Substitutions in a minibinder against a Rieske domain protein

A tyrosine in a surface loop was the most distinctive residue of the site on this target, a Rieske domain-containing protein from Pseudomonadota. Small nonpolar residues flanked it, and beyond them lay a largely acidic surface interrupted by an arginine. The binder was a helical protein of 85 residues, and each step made one or two substitutions in the running best. All structures and binding outcomes here were computed, and none was measured.

Target sequence: MAWIKVCPADALTASTFRVVENDDGDEILVARVGDEIYAVANECSHDRRGFEGGCIEDGQIVCPRHGARFCLKTGEVKAPPAYVDIEVYPVRIEDQWIEVEEEPL

Starting binder: LNEMAAFLRERGMVSQRVRPLLRPIHRYSRKSPAFDRLVERYMQQFQQNAGSDQAVRQILQQFMQEGNQLVAEFERRLREWRRHR

Predicted starting complex, target first:
């Protein structure tokens, strides 16, 4: 199990996200919500595209295309037109860097 | 898979037993066509039996069994591939 360096902890500001790619080519979205950091698959289960251009509301990532919502903490789908949960990844801060594990929980 | 999940959710059949299987099927569908074929086959059966919740539940149990087996087989192959890269 390998960890991917995302960015310095102070570089990820509130209600923003970054996207990184693991060795298998899967994209991982890493987001700050208040004081917490979460990581989920960067793929809306409705159309299989990333969340770029979307926003974070109420701890949820909102797909910019059709408004599907996913809980950043749990990966659970919260609003249509998506109906399948997305994967959640372990996150840590190591030496002031945010890191995400290569494989989901 | 999203269409199947919508079908089952409408009928209250996306339980805590079902949700954990849908994630890896979704995840692996980009990596193996077997997952898309599984979903298509079972979606046809669900649609053909949409008038009977009992029949849909029976088909769902079969989907769960076959889906879990396919996921387990695929994950074994991934682990072997990674060891022999």
């Amino acid at each position: 199990m390998a960890w991917i360096k995302v960015c310095p902890a102070d570089a990820l500001t509130a209600s923003t996200f970054r996207v990184v790619e693991n060795d298998d080519g899967d994209e991982i979205l890493v987001a700050r919500v208040g004081d917490e950091i979460y990581a989920v698959a960067n793929e809306c289960s409705h159309d299989r595209r990333g969340f770029e251009g979307g926003c974070i509301e109420d701890g949820q990532i909102v797909c910019p295309r059709h408004g599907a919502r996913f809980c950043l903490k749990t990966g659970e789908v919260k609003a249509p037109p998506a109906y399948v949960d997305i994967e959640v990844y372990p996150v840590r801060i190591e030496d002031q860097w945010i890191e995400v594990e290569e494989e989901p929980l | 898979l999203n269409e199947m999940a919508a079908f089952l959710r409408e009928r209250g059949m996306v339980s805590q037993r079902v949700r954990p299987l849908l994630r890896p099927i979704h995840r692996y569908s980009r990596k193996s066509p077997a997952f898309d074929r599984l979903v298509e086959r079972y979606m046809q059966q669900f649609q053909q039996n949409a008038g009977s919740d009992q029949a849909v539940r029976q088909i769902l149990q079969q989907f769960m069994q076959e889906g879990n087996q396919l996921v387990a087989e695929f994950e074994r192959r991934l682990r072997e591939w990674r060891r022999h890269r």

In the starting model, the binder's first helix lay against target Y83. Its second helix met target D85 and E87 and ran on toward E43, R48 and D26, while binder R82 reached target D24 and E103 from the fourth helix.

The first step combined N2W and R9Y in the first helix. Binder N2 had hydrogen-bonded to the backbone of target P81 and Y83 while touching A82 and Y83, and binder R9 had rested on Y83. In terms of predicted binding, the pair made the binder inferior to the running best. The variant could not be placed reliably on the target. Losing the asparagine's amide was a plausible cause, although the two effects could not be separated.

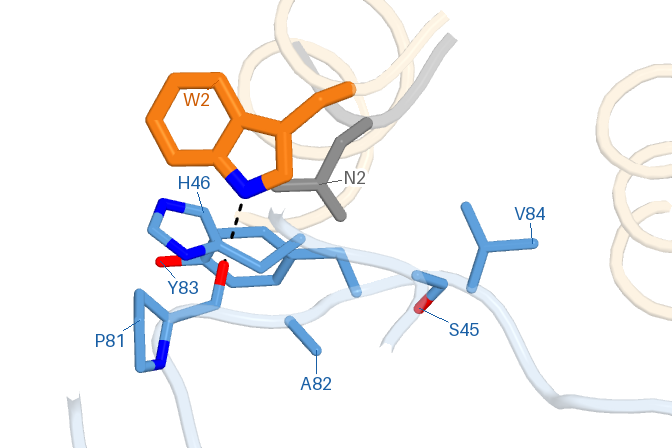
N2W near target P81, A82 and Y83, with the old side chain in gray, the new one in orange and target residues in blue. Here and below, any dashes link polar atoms that lie close in one sampled model; the text goes by what most predictions agree on, which may be fewer bonds.

The second step tried N2E alone, replacing the same backbone-binding asparagine. The variant was expected to bind less tightly than the running best, and its position on the target was uncertain. Glutamate is longer than asparagine and its charged side chain cannot donate a hydrogen bond, so it probably matched that stretch of backbone poorly.

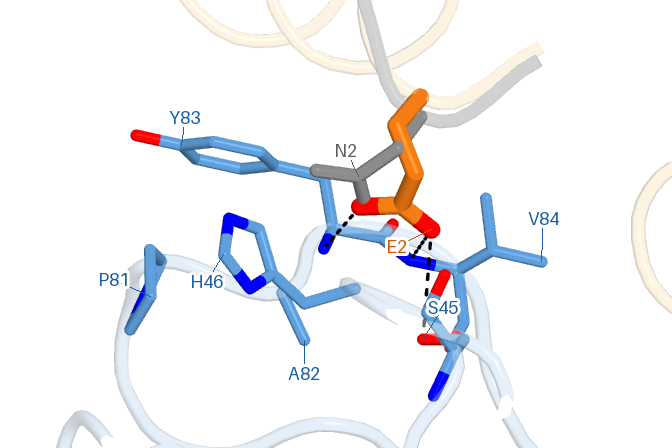
N2E beside target P81, A82 and Y83.

The third step made R30H in the second helix, where the arginine had formed a salt bridge with target E43 while sitting near the like charge of target R48. This substitution left predicted binding about as it was and was not kept. The histidine only grazed target D26, E43 and R48. Giving up an attraction and a repulsion together may have roughly canceled out.

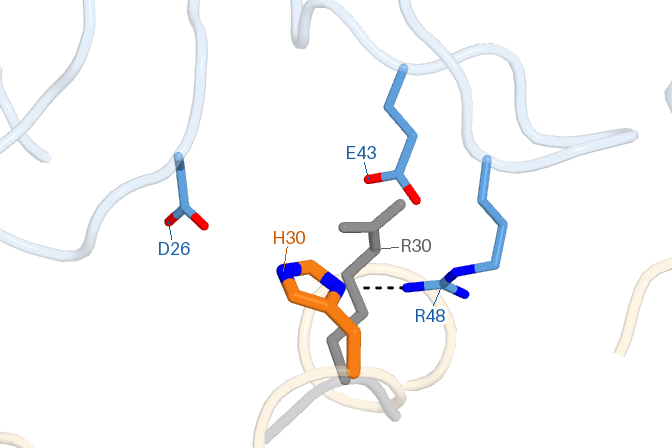
R30H with target D26, E43 and R48.

The fourth step, R82K, changed the arginine that bridged to target D24 and E103. For binding the target, it presumably put the binder on par with the running best, which stayed unchanged. Lysine made both salt bridges, suggesting that either positive side chain could serve this acidic pair.

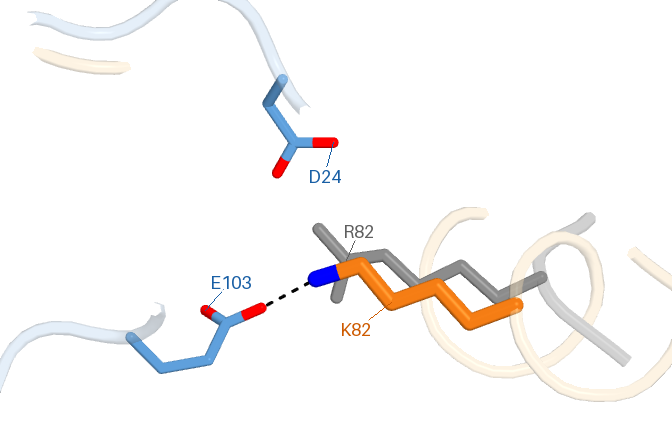
R82K with target D24 and E103.

The fifth step introduced A5Y where the binder's alanine had sat against target Y83. The variant was predicted to bind far less tightly than the running best. No dependable model of the complex emerged, but a methyl group lets a helix approach an aromatic ring closely, and a tyrosine probably needed more room than there was.

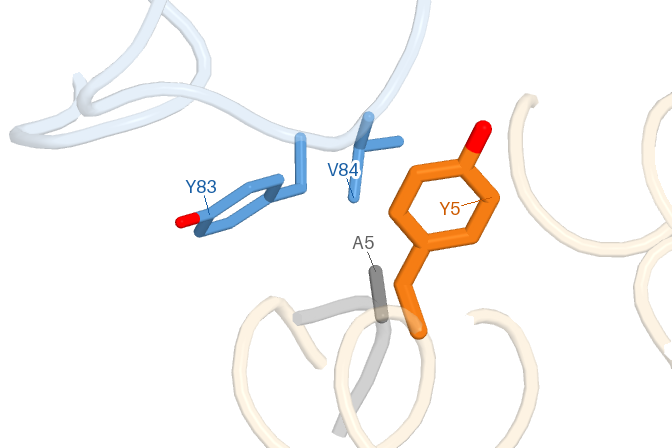
A5Y next to target Y83 and V84.

The sixth step made H26F in the second helix. The histidine had touched target S45, R48 and V84, and had hydrogen-bonded to R48 through both side chain and backbone. In this binder, the substitution greatly weakened predicted binding. Phenylalanine has no polar ring atoms to keep such a side-chain bond, but with the variant's placement unresolved, the cause remained open.

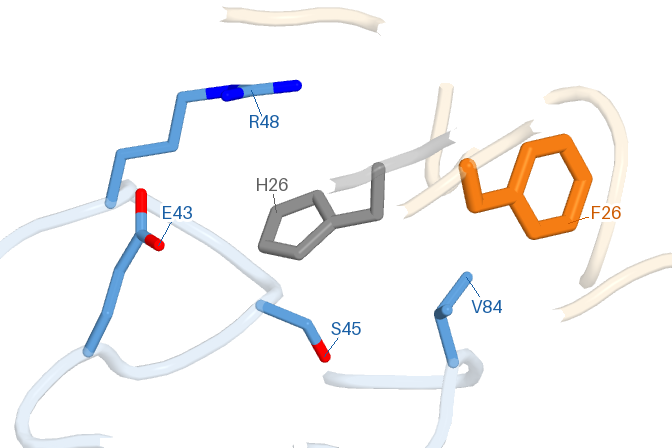
H26F, overlaid on the earlier design's pose, with target E43, S45, R48 and V84.

The seventh step paired L1P with A6K. Binder L1 had leaned on target V84, and binder A6 on target Y83. In modelled binding, the pair made the binder far inferior to the running best, and it gave no trustworthy arrangement on the target. Proline may have lost the leucine's nonpolar contact, or lysine may have crowded the tyrosine; neither was tested alone.

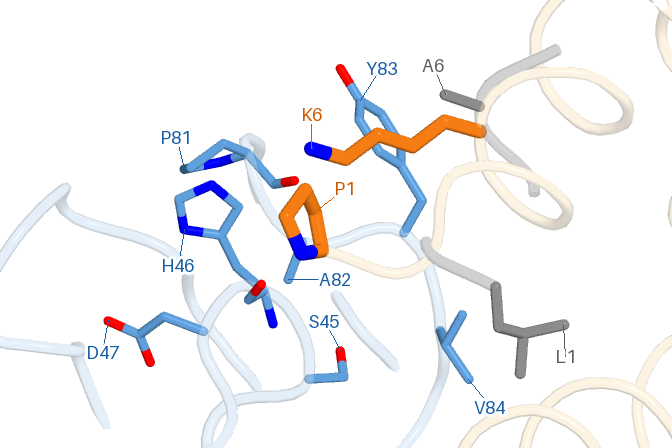
L1P and A6K, overlaid on the earlier design's pose, near target H46, Y83 and V84.

The eighth step, N2L, returned to the asparagine bonded to the backbone of target P81 and Y83. This variant was expected to bind much less tightly than the running best. Its contacts could not be assigned with confidence. Because leucine is close to asparagine in size but has no polar group, the result pointed to the amide's hydrogen bonds as the important feature.

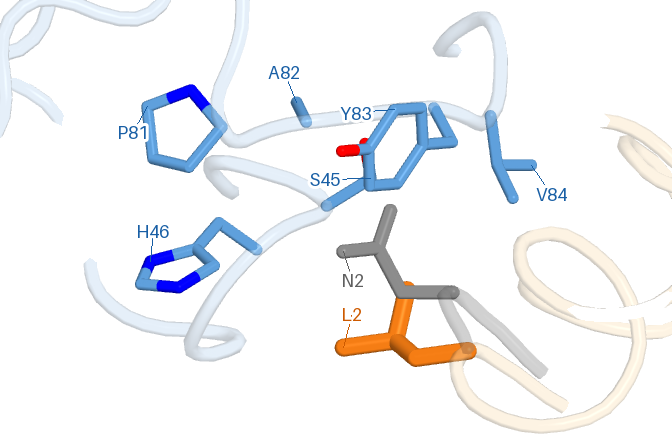
N2L beside target P81, A82 and Y83.

The ninth step made R19F in the second helix, where the arginine had lain against target D85 in a salt bridge. The substitution weakened computed binding, so the starting design remained the running best. The modelled placement was unreliable, but a neutral ring was probably a poor partner for a carboxylate.

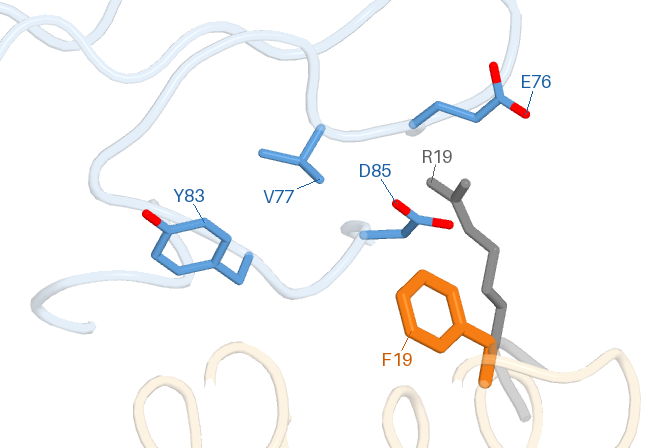
R19F with target E76, V77, Y83 and D85.

The tenth step, P24K, replaced a proline within the second helix that had only brushed target E87. In terms of predicted binding, it made the binder far superior to the running best, and it was carried forward. The lysine also hardly reached E87, so its own contacts did not explain the gain. Next door, binder R23 moved its salt bridge from target D85 to E87 and gained contact with I86. Proline lacks the backbone hydrogen that helical bonding requires, and removing it may have let the helix settle better against the target.

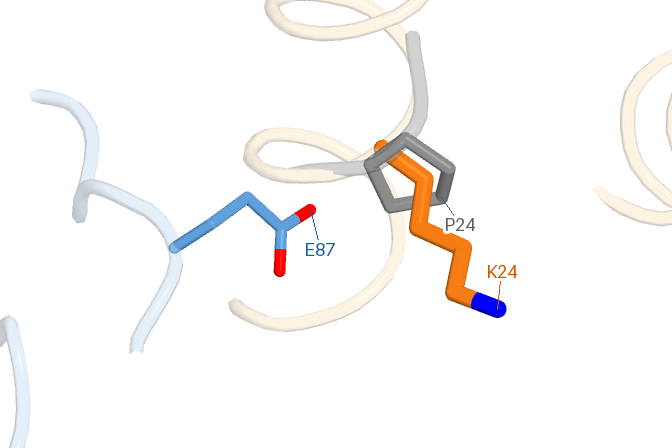
P24K near target E87.

The eleventh step tried H26F again, now alongside K24. Here the histidine had hydrogen-bonded to target E43 and R48 and touched S45 and R48. The variant was predicted to bind more tightly than the running best and took its place. The phenylalanine lay against target E43, S45 and R48, and binder R30 gained packing against E43. An aromatic face can rest favorably on an arginine and on the carbon atoms of polar residues. Since the same substitution had fared badly with P24 present, its value probably depended on how the helix presented the ring.

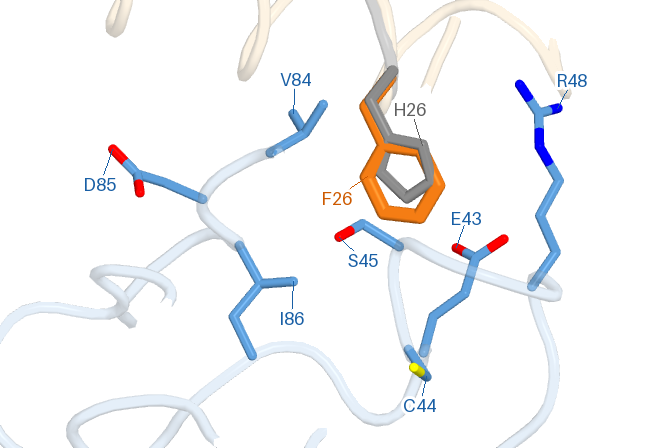
H26F among target E43, S45, R48 and V84.

The twelfth step combined F26D with D36H. Binder F26 had covered target E43, S45 and R48, while binder D36, in the third helix, had formed a salt bridge with R48. Together the substitutions sharply weakened predicted binding and were dropped. The new aspartate paired with target R48 and touched V84, but binder H36 made no lasting contact, and binder S29 lost its hydrogen bond to R48. The new salt bridge apparently could not repay these losses and that of the ring, though each substitution's share was unknown.

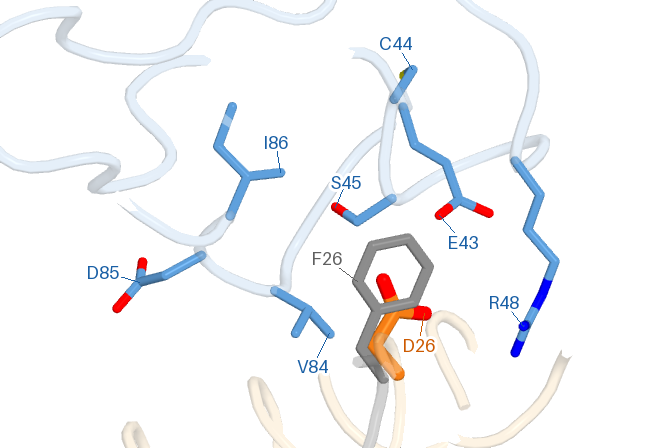
Binder F26D among target E43, S45, R48 and V84.

The thirteenth step made G12N in a binder loop and E75R in the fourth helix, where neither original residue had kept steady contact with the target. For binding, the pair presumably left the binder level with the running best, and it was not retained. Neither new residue engaged the target, which fitted the outcome, although binder K24 picked up a salt bridge with target E87.

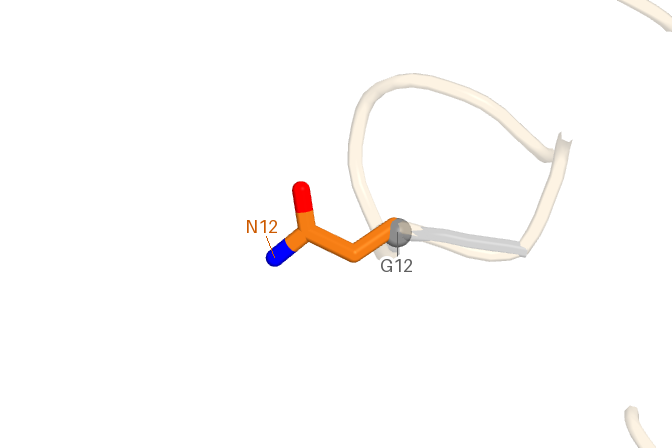
G12N, with no target residue close enough to be drawn.

The fourteenth step joined N2D with F26H. Binder N2 had held the backbone of target P81 and Y83 and touched A82, and binder F26 had rested on target E43, S45 and R48. The variant was expected to bind far less tightly than the running best. The aspartate hydrogen-bonded to target H46 in place of the backbone, while the histidine recovered its bonds to R48. Both changes may have cost something, since one removed a hydrogen-bond donor and the other reversed an earlier gain.

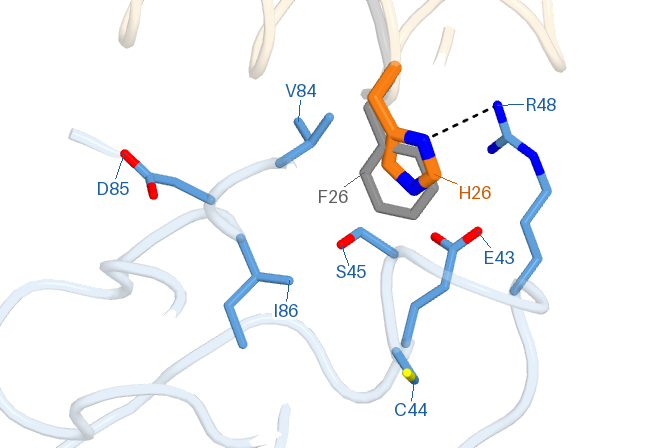
F26H among target E43, S45, R48 and V84.

The fifteenth step tried N2Y alone, at the same asparagine beside target P81, A82 and Y83. It greatly weakened modelled binding, so N2 stayed. The tyrosine lay against target H46 and Y83 and bonded to the backbone of P81, but the bond to the Y83 backbone was gone. Added ring contact seemed a poor exchange for the fit of a short amide.

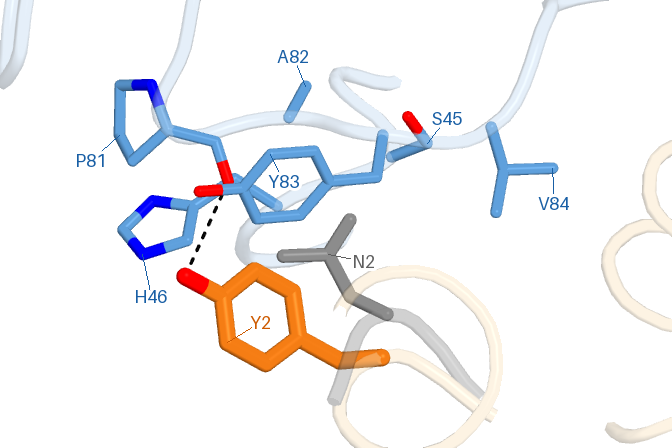
N2Y beside target H46, P81 and Y83.

The sixteenth step combined R9H and R27H. Binder R9 had rested on target Y83, and binder R27, in the second helix, on target E87 and P104. In terms of predicted binding, the pair made the binder superior to the running best, and both were kept. Each histidine retained its arginine's partners, while binder K24 gained packing and a salt bridge with target E87, and binder R82 gained packing against E103. Neither arginine had formed a salt bridge with the target, so compact rings may have supplied similar contact with less flexibility to lose. Neither substitution could be credited alone.

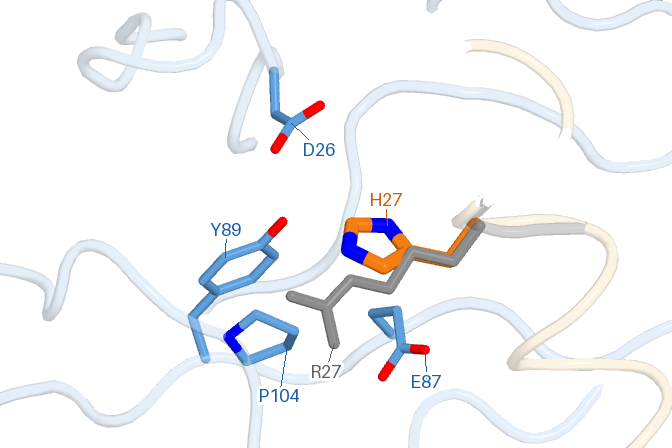
R27H with target D26, E87, Y89 and P104.

The best design overall carried R9H, P24K, H26F and R27H. It was predicted to bind far better than the start, and its interface was modelled with confidence.

Final binder: LNEMAAFLHERGMVSQRVRPLLRKIFHYSRKSPAFDRLVERYMQQFQQNAGSDQAVRQILQQFMQEGNQLVAEFERRLREWRRHR

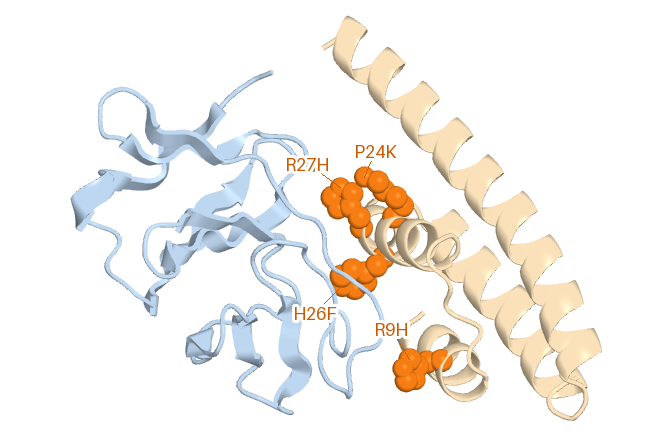
The final complex, with the target in pale blue, the binder in pale orange and side chains that differ from the start as orange spheres.

Around target Y83, the predictions favored asparagine at binder position 2 to bond with the loop backbone and a small alanine at position 5, with binder L1, A6 and H9 completing the contact with target Y83 and V84. In the second helix they favored lysine over proline at position 24 and, with that in place, phenylalanine at 26 against target E43, S45 and R48. Binder S29 and D36 gave R48 polar partners, and histidine at 27, tested only together with H9, suited target E87 and P104.

Toward the target's acidic residues, the favored design presented positive side chains at binder positions 19, 23, 24, 30, 31 and 82, although histidine at 30 and lysine at 82 had served about as well in the starting design. The predictions argued against every replacement tried for N2, a bulky ring at position 5 or 19, proline at 24, and the pairs L1P with A6K and F26D with D36H.